Q: The target is a DUF971 domain-containing protein from Ignavibacteriota: MNISPVKINIKDSRYLCINWDDGSESMLQLANLRKSCPCASCVAEKLNKPATYIPLLASAQLTIKDIKMVGNYAIQLVWQDEHDTGIYTFDKLKEGEY

The starting antibody Fv, numbered sequentially along each chain, is: VH: QVQLQQSDAELVKPGASVKISCKASGYTSKNIILHWAKQKPEQGLEWIGYIFLEDGFTKYNEKFKGKATLTADKSSSTAYMQLNSLTSEDSAVYFCKRSTREHWGQGTTLTVSS VL: DIQMTQSPASLSVSVGETVTITCRASENIDKYLAWYQQKQGKSPQLLVYAADKLADGVPSRFSGSGSGTQYSLKINSLQSEDFGSYYCQHSYDFQFTFGGGTRLEIK

Predicted complex (target, then binder):
Amino acid sequence: MNISPVKINIKDSRYLCINWDDGSESMLQLANLRKSCPCASCVAEKLNKPATYIPLLASAQLTIKDIKMVGNYAIQLVWQDEHDTGIYTFDKLKEGEY
Amino acid sequence: QVQLQQSDAELVKPGASVKISCKASGYTSKNIILHWAKQKPEQGLEWIGYIFLEDGFTKYNEKFKGKATLTADKSSSTAYMQLNSLTSEDSAVYFCKRSTREHWGQGTTLTVSS
Amino acid sequence: DIQMTQSPASLSVSVGETVTITCRASENIDKYLAWYQQKQGKSPQLLVYAADKLADGVPSRFSGSGSGTQYSLKINSLQSEDFGSYYCQHSYDFQFTFGGGTRLEIK
């Protein structure tokens, strides 16, 4: 079953909101998306920290600069601090796995 | 299977308060938005508001501000709606719902009578 | 707030007829519109989502159409089980505003 976003927007400067082509909706916290960034560097950095580690994130690290489609399966989030290596798949976004 | 189970029907006196629950179960997503709607006998549906279970963020239809208060218990995936200062105008069936494509809760009938 | 105007409020029709119900939104809702059927004493049941997509298990005699601010539900060859109430609902900007409803009655 293949889904894709119809609309993506930022609500209350804190939520990534997605309307899907199957009529469902997702609301994801930007802080969680940044803390759970799936890129290789962020994954490696997270593995080198204790499970109780809580990162301190600056405003620019939590602010979206741009959102780009990646093929028909994901989006790329570009943050104001220029971090742009995270590729977020539609399946995981819809299931709230970030 | 995703299910929304609402609390049982309530019979209450005017001026009282009531708290109706909606438990979401059988799903894997942690991003749960629960909407509430009111339907008086033989009348249409009115949207009350929604709550985001993860952090308690709420949005209300302006008509229901002051009447309804939405809360949630993230650990039990349960949303609550408290209705205050009840009058006969509050007698209705109240529904919860996750998203457009998912089934409605079974409804909770509230009867306010003297 | 986006207002939904649904018409007609009621219809008295015979089995086999074709029925059209309309909803107008006060603002563009970009096809974030659903149609529900509700039988007396039951929860609403989804017929159409995203303006024109038929929900699973819904008979093909139901169809939705529209865009922008104007939307319609069409029921071809009405069956006896189609009598009941019908509602449109927008989900634009995560608000679930309903139309006033249409009661479909047997003539």

A: Every structure and binding outcome here comes from prediction, not measurement.

Q: What does heavy-chain T28H, in CDR-H1, do?

A: Predicted binding stays about the same. Threonine only grazes target E95 and histidine finds no lasting partner, so the starting design stays.

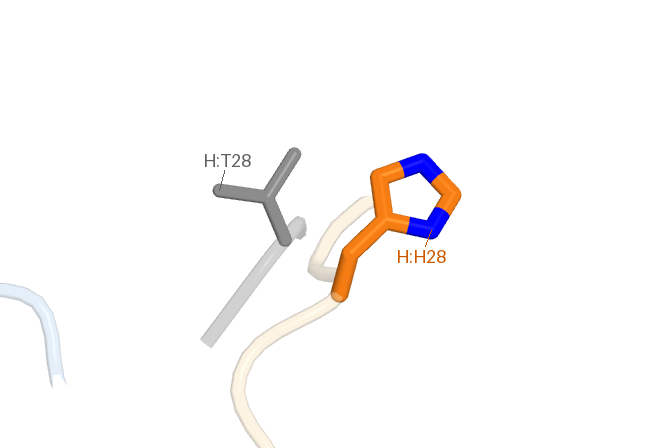
Heavy-chain T28H is overlaid with the old side chain gray and the new orange; target residues, blue in close-ups, are too distant to appear here. The close-ups each come from a single predicted structure, whose polar contacts are dashed; a bond that most other predictions lack is treated as absent in the text.

Q: And heavy-chain N31V, in the same loop?

A: It is predicted to bind worse and is dropped. Asparagine rests against target G96. Valine cannot be placed reliably, so a need for a polar group here is only an inference.

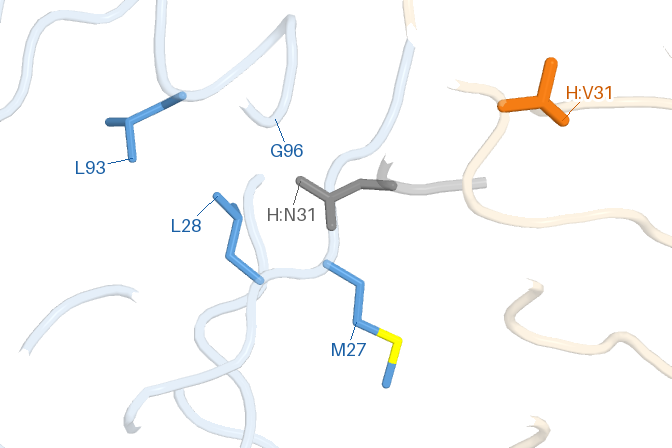
Heavy-chain N31V is overlaid on the earlier pose beside target M27, L28, L93 and G96.

Q: What about heavy-chain T28S?

A: The modelled interaction is essentially unchanged, and threonine stays. Serine, like histidine, has no stable contact, suggesting that brushing target E95 contributes little.

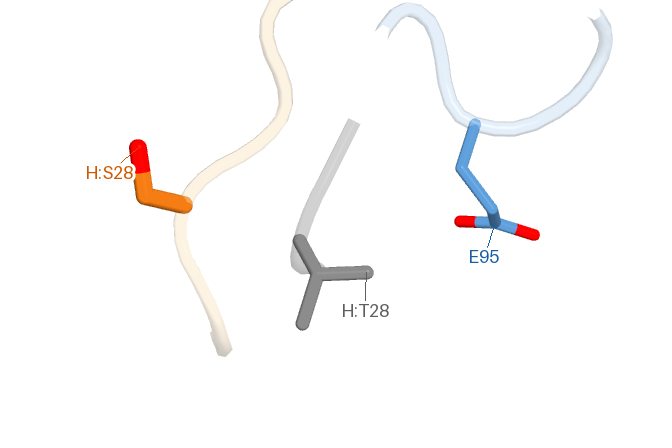
Heavy-chain T28S is shown with target E95.

Q: How does heavy-chain T100Y, in CDR-H3, fare?

A: It is expected to hurt and is set aside. Threonine hydrogen-bonds to target E25. The much larger tyrosine may not fit, though its position is uncertain.

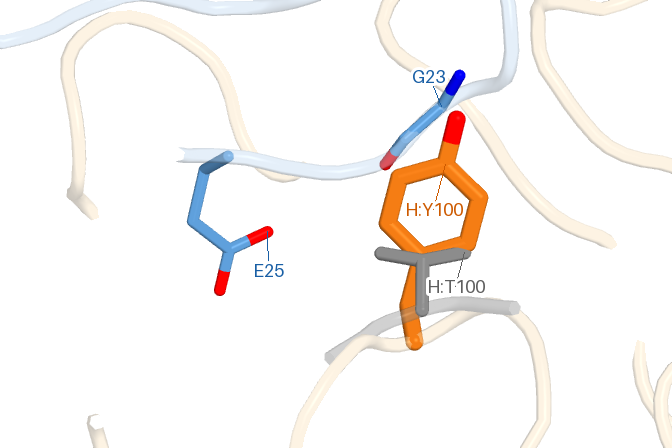
Heavy-chain T100Y appears beside target G23 and E25.

Q: Back in CDR-H1, what comes of heavy-chain K30S?

A: It is predicted to bind better, giving the best design so far. Lysine lies against target G96 and hydrogen-bonds to the backbone of target Y98. Serine holds neither contact, while heavy-chain E54 gains packing against target Q29. The benefit may be indirect, since the local contacts don't explain it.

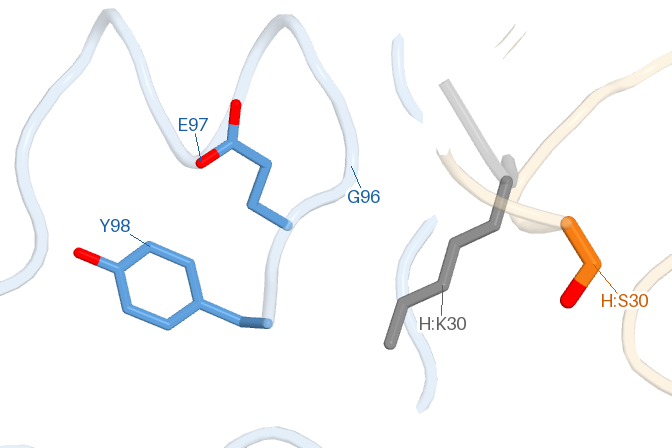
Heavy-chain K30S is drawn with target G96, E97 and Y98.

Q: On that background, what does heavy-chain F52T do in CDR-H2?

A: The modelled interaction gets much weaker, so phenylalanine stays. Its ring sits against target Y15 and M27, an aromatic and a hydrophobic partner. Threonine has no dependable placement, but is probably too small to cover them.

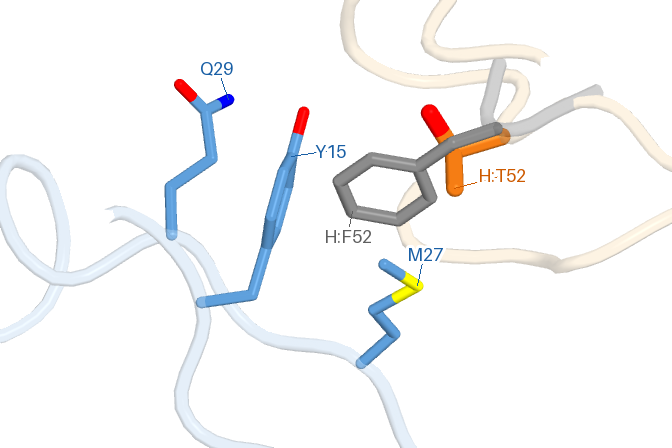
Heavy-chain F52T is shown with target Y15, M27 and Q29.

Q: What about light-chain F94Y, in CDR-L3?

A: It is computed to be unfavorable and is not kept. Phenylalanine contacts target C17, E25, S26 and M27. Tyrosine still meets target C17 and E25 and hydrogen-bonds to the backbone of target I18 and S26, but gives up the other packing. Light-chain D93 also loses its salt bridge to target K11. The new bonds apparently don't repay those losses.

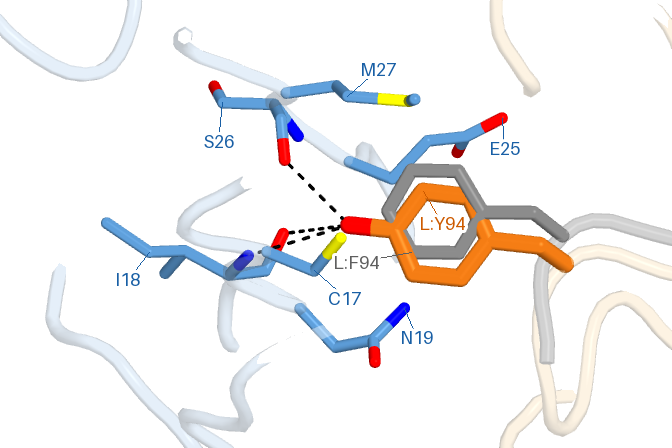
Light-chain F94Y appears among target C17, I18, N19, E25, S26 and M27.

Q: And light-chain S91N, in that same loop?

A: This edit is expected to help, and it joins heavy-chain K30S. Asparagine preserves serine's hydrogen bond to target E25 and adds one to the backbone of target G23. Its longer amide side chain seems able to bridge both.

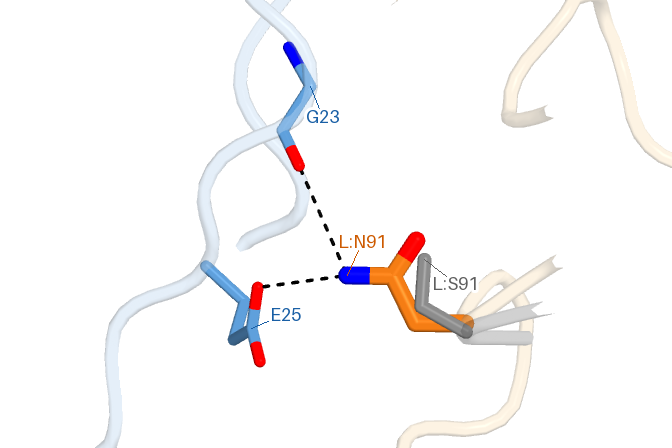
Light-chain S91N is drawn with target G23 and E25.

Q: How does the round with heavy-chain F52S go?

A: The variant is predicted to bind far worse and is discarded. The ring's packing against target Y15 and M27 gives way to glancing contact with target Y15 and Q29. Heavy-chain N31 lets go of target G96, and heavy-chain D55 loses its hydrogen bond to target Y15. Neighbors gain contacts, including a hydrogen bond from heavy-chain Y50 to target D12, but apparently cannot replace the ring.

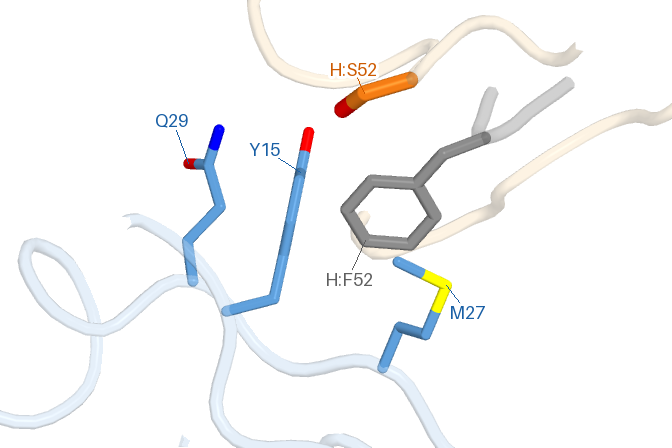
Heavy-chain F52S appears beside target Y15, M27 and Q29.

Q: What happens with heavy-chain R98W, in CDR-H3?

A: It is computed to be strongly unfavorable, so arginine stays. Arginine only skims target E25 and tryptophan's placement is unclear, leaving the penalty unexplained by contacts. Perhaps arginine supports the loop's shape.

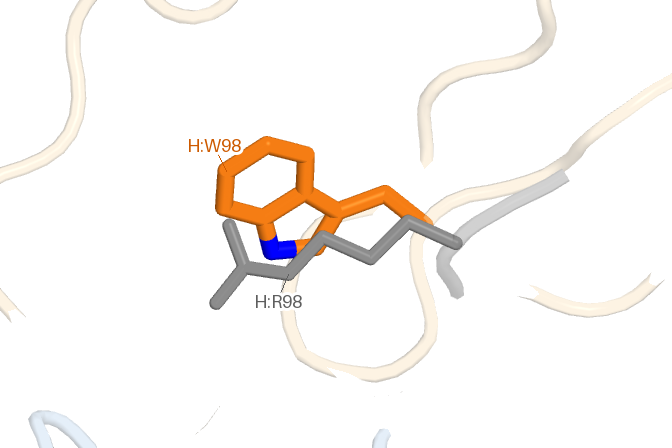
Heavy-chain R98W is shown with no target residue near enough to draw.

Q: And light-chain Y32R, in CDR-L1?

A: Predicted binding hardly moves, and the edit is left out. Tyrosine lies against target V6, N19, W20 and G23, hydrogen-bonding to the target backbone at N19 and W20. Arginine contacts target N19 and G23 and bonds to the target backbone at W20, G23 and S24, while heavy-chain F57 leaves target D12. It looks like an even trade.

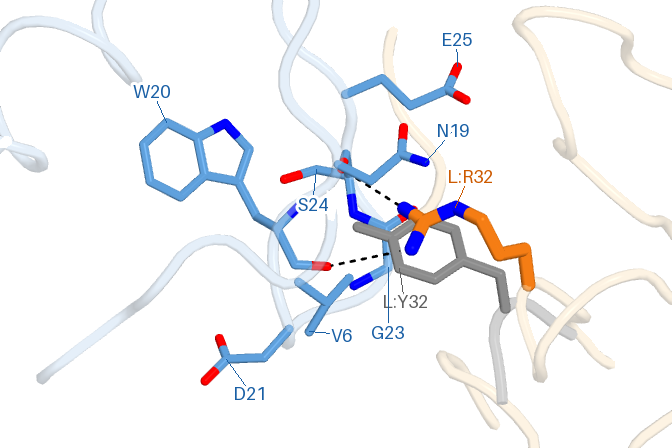
Light-chain Y32R is drawn with target residues including V6, N19, W20, G23 and S24.

Q: What does heavy-chain F57I do in CDR-H2?

A: The modelled interaction gets weaker, so phenylalanine remains. Its ring spans target D12 and Y15, whereas isoleucine reaches only the latter. The ring's reach probably matters.

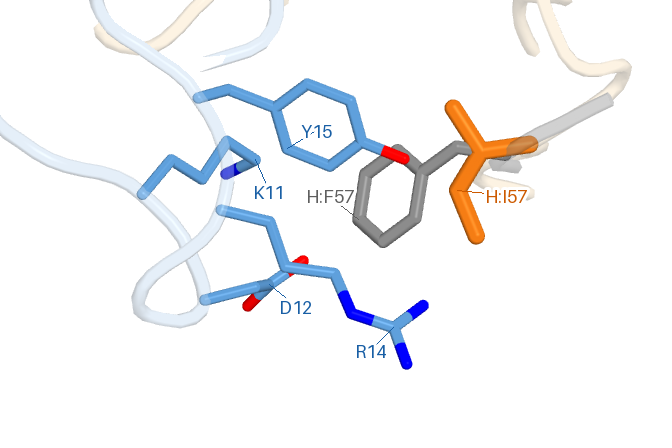
Heavy-chain F57I appears with target K11, D12, R14 and Y15.

Q: How about light-chain Y32L?

A: The modelled interaction gets stronger, making this the best design so far. Leucine keeps the packing against target V6 and N19 and sheds tyrosine's other contacts. Elsewhere, heavy-chain H35 gains a hydrogen bond to target E25, heavy-chain S99 meets target S24, and the light-chain N91 backbone bonds to target N19. A smaller side chain may let the surrounding loops settle closer.

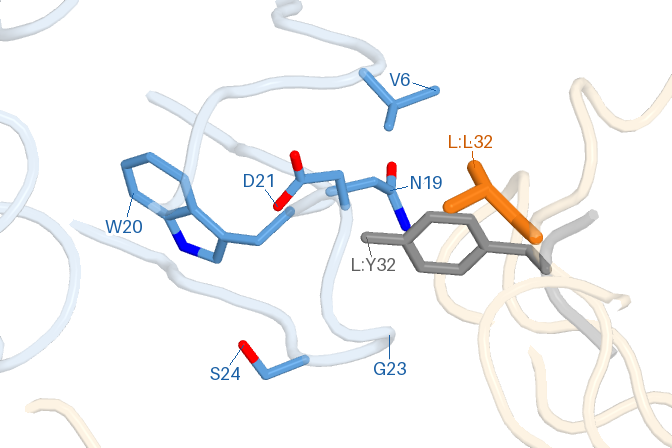
Light-chain Y32L is shown among target V6, N19, W20, D21, G23 and S24.

Q: What comes of heavy-chain F52L?

A: It is expected to hurt and is not adopted. Leucine still touches target Y15 and M27, which may be why it costs less than threonine or serine. However, heavy-chain S29 and N31 lose their hydrogen bonds to the backbone of target G96, suggesting that the ring also helps position CDR-H1.

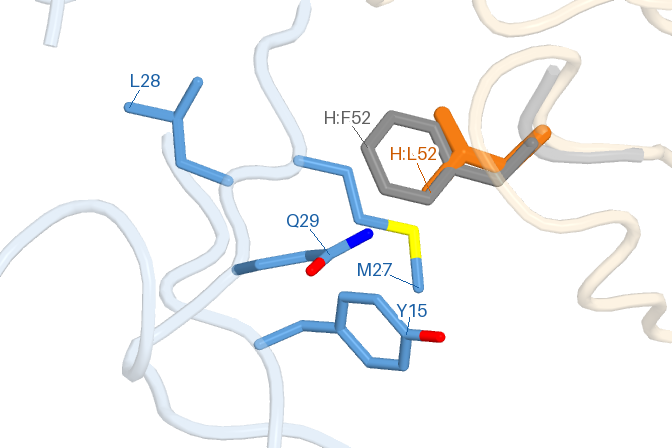
Heavy-chain F52L is drawn with target Y15, M27, L28 and Q29.

Q: And heavy-chain F57Y?

A: It is computed to be about neutral, so phenylalanine stays. Tyrosine keeps the ring's contacts, reaches target K11 and M27, and hydrogen-bonds to target D12. Losses seem to offset this: heavy-chain Y50 leaves target M27, and heavy-chain R101 loses its salt bridge to target D22.

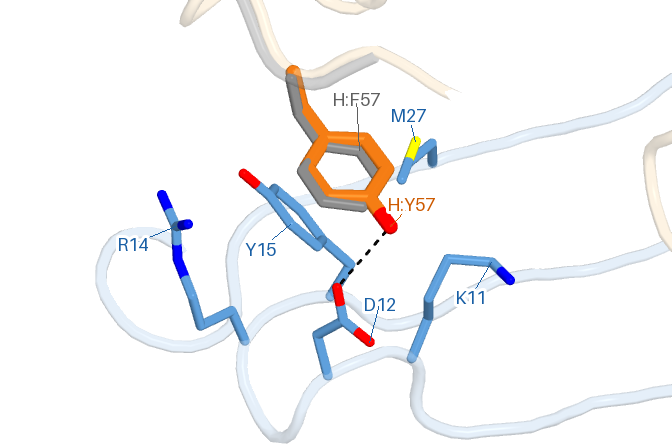
Heavy-chain F57Y appears beside target K11, D12, R14, Y15 and M27.

Q: What does heavy-chain T100N do?

A: Binding is predicted to be much the same, and threonine is retained. In the best design so far, it hydrogen-bonds to the backbone of target G23. Asparagine merely brushes target S24 and E25, but heavy-chain F57 gains contact with target K11, possibly compensating.

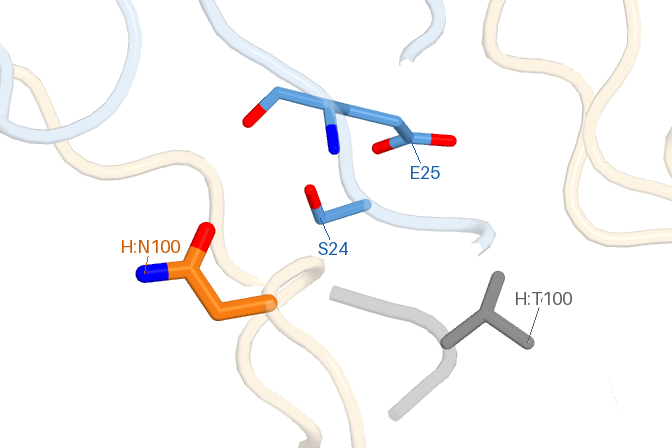
Heavy-chain T100N is shown with target S24 and E25, the old binder overlaid on the new pose.

Q: Which design is best overall?

A: It carries heavy-chain K30S with light-chain S91N and Y32L, has a confidently modelled interface, and is predicted to bind far better than the start: VH: QVQLQQSDAELVKPGASVKISCKASGYTSSNIILHWAKQKPEQGLEWIGYIFLEDGFTKYNEKFKGKATLTADKSSSTAYMQLNSLTSEDSAVYFCKRSTREHWGQGTTLTVSS VL: DIQMTQSPASLSVSVGETVTITCRASENIDKLLAWYQQKQGKSPQLLVYAADKLADGVPSRFSGSGSGTQYSLKINSLQSEDFGSYYCQHNYDFQFTFGGGTRLEIK

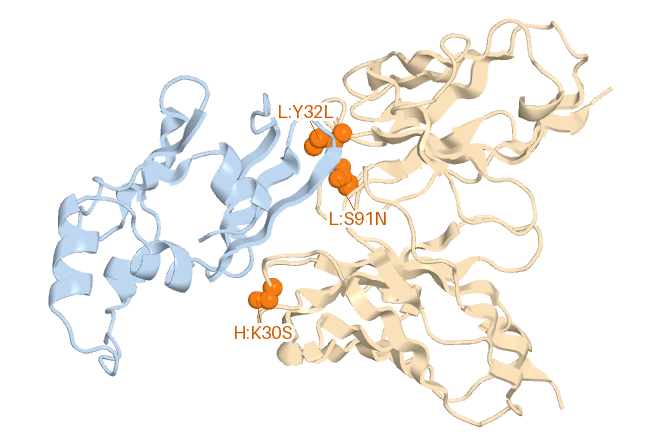
The final complex shows the target in pale blue, the binder in pale orange and the changed side chains as orange spheres.

Q: What does this target want from a binder?

A: The predictions favor aromatic cover around target Y15 and M27: phenylalanine at heavy-chain 52 and light-chain 94, and phenylalanine or tyrosine at heavy-chain 57. Polar partners surround this patch, with heavy-chain N31 at target G96, heavy-chain D55 at target Y15 and Q29, heavy-chain R101 at target D22, and light-chain N91 bridging target G23 and E25. Smaller side chains are preferred in two places, serine at heavy-chain 30 and leucine at light-chain 32.

The predictions disfavor removing the rings at heavy-chain 52 or 57, placing valine at heavy-chain 31, putting bulky aromatics at heavy-chain 98 or 100, and adding a hydroxyl to light-chain F94, even though it makes new hydrogen bonds.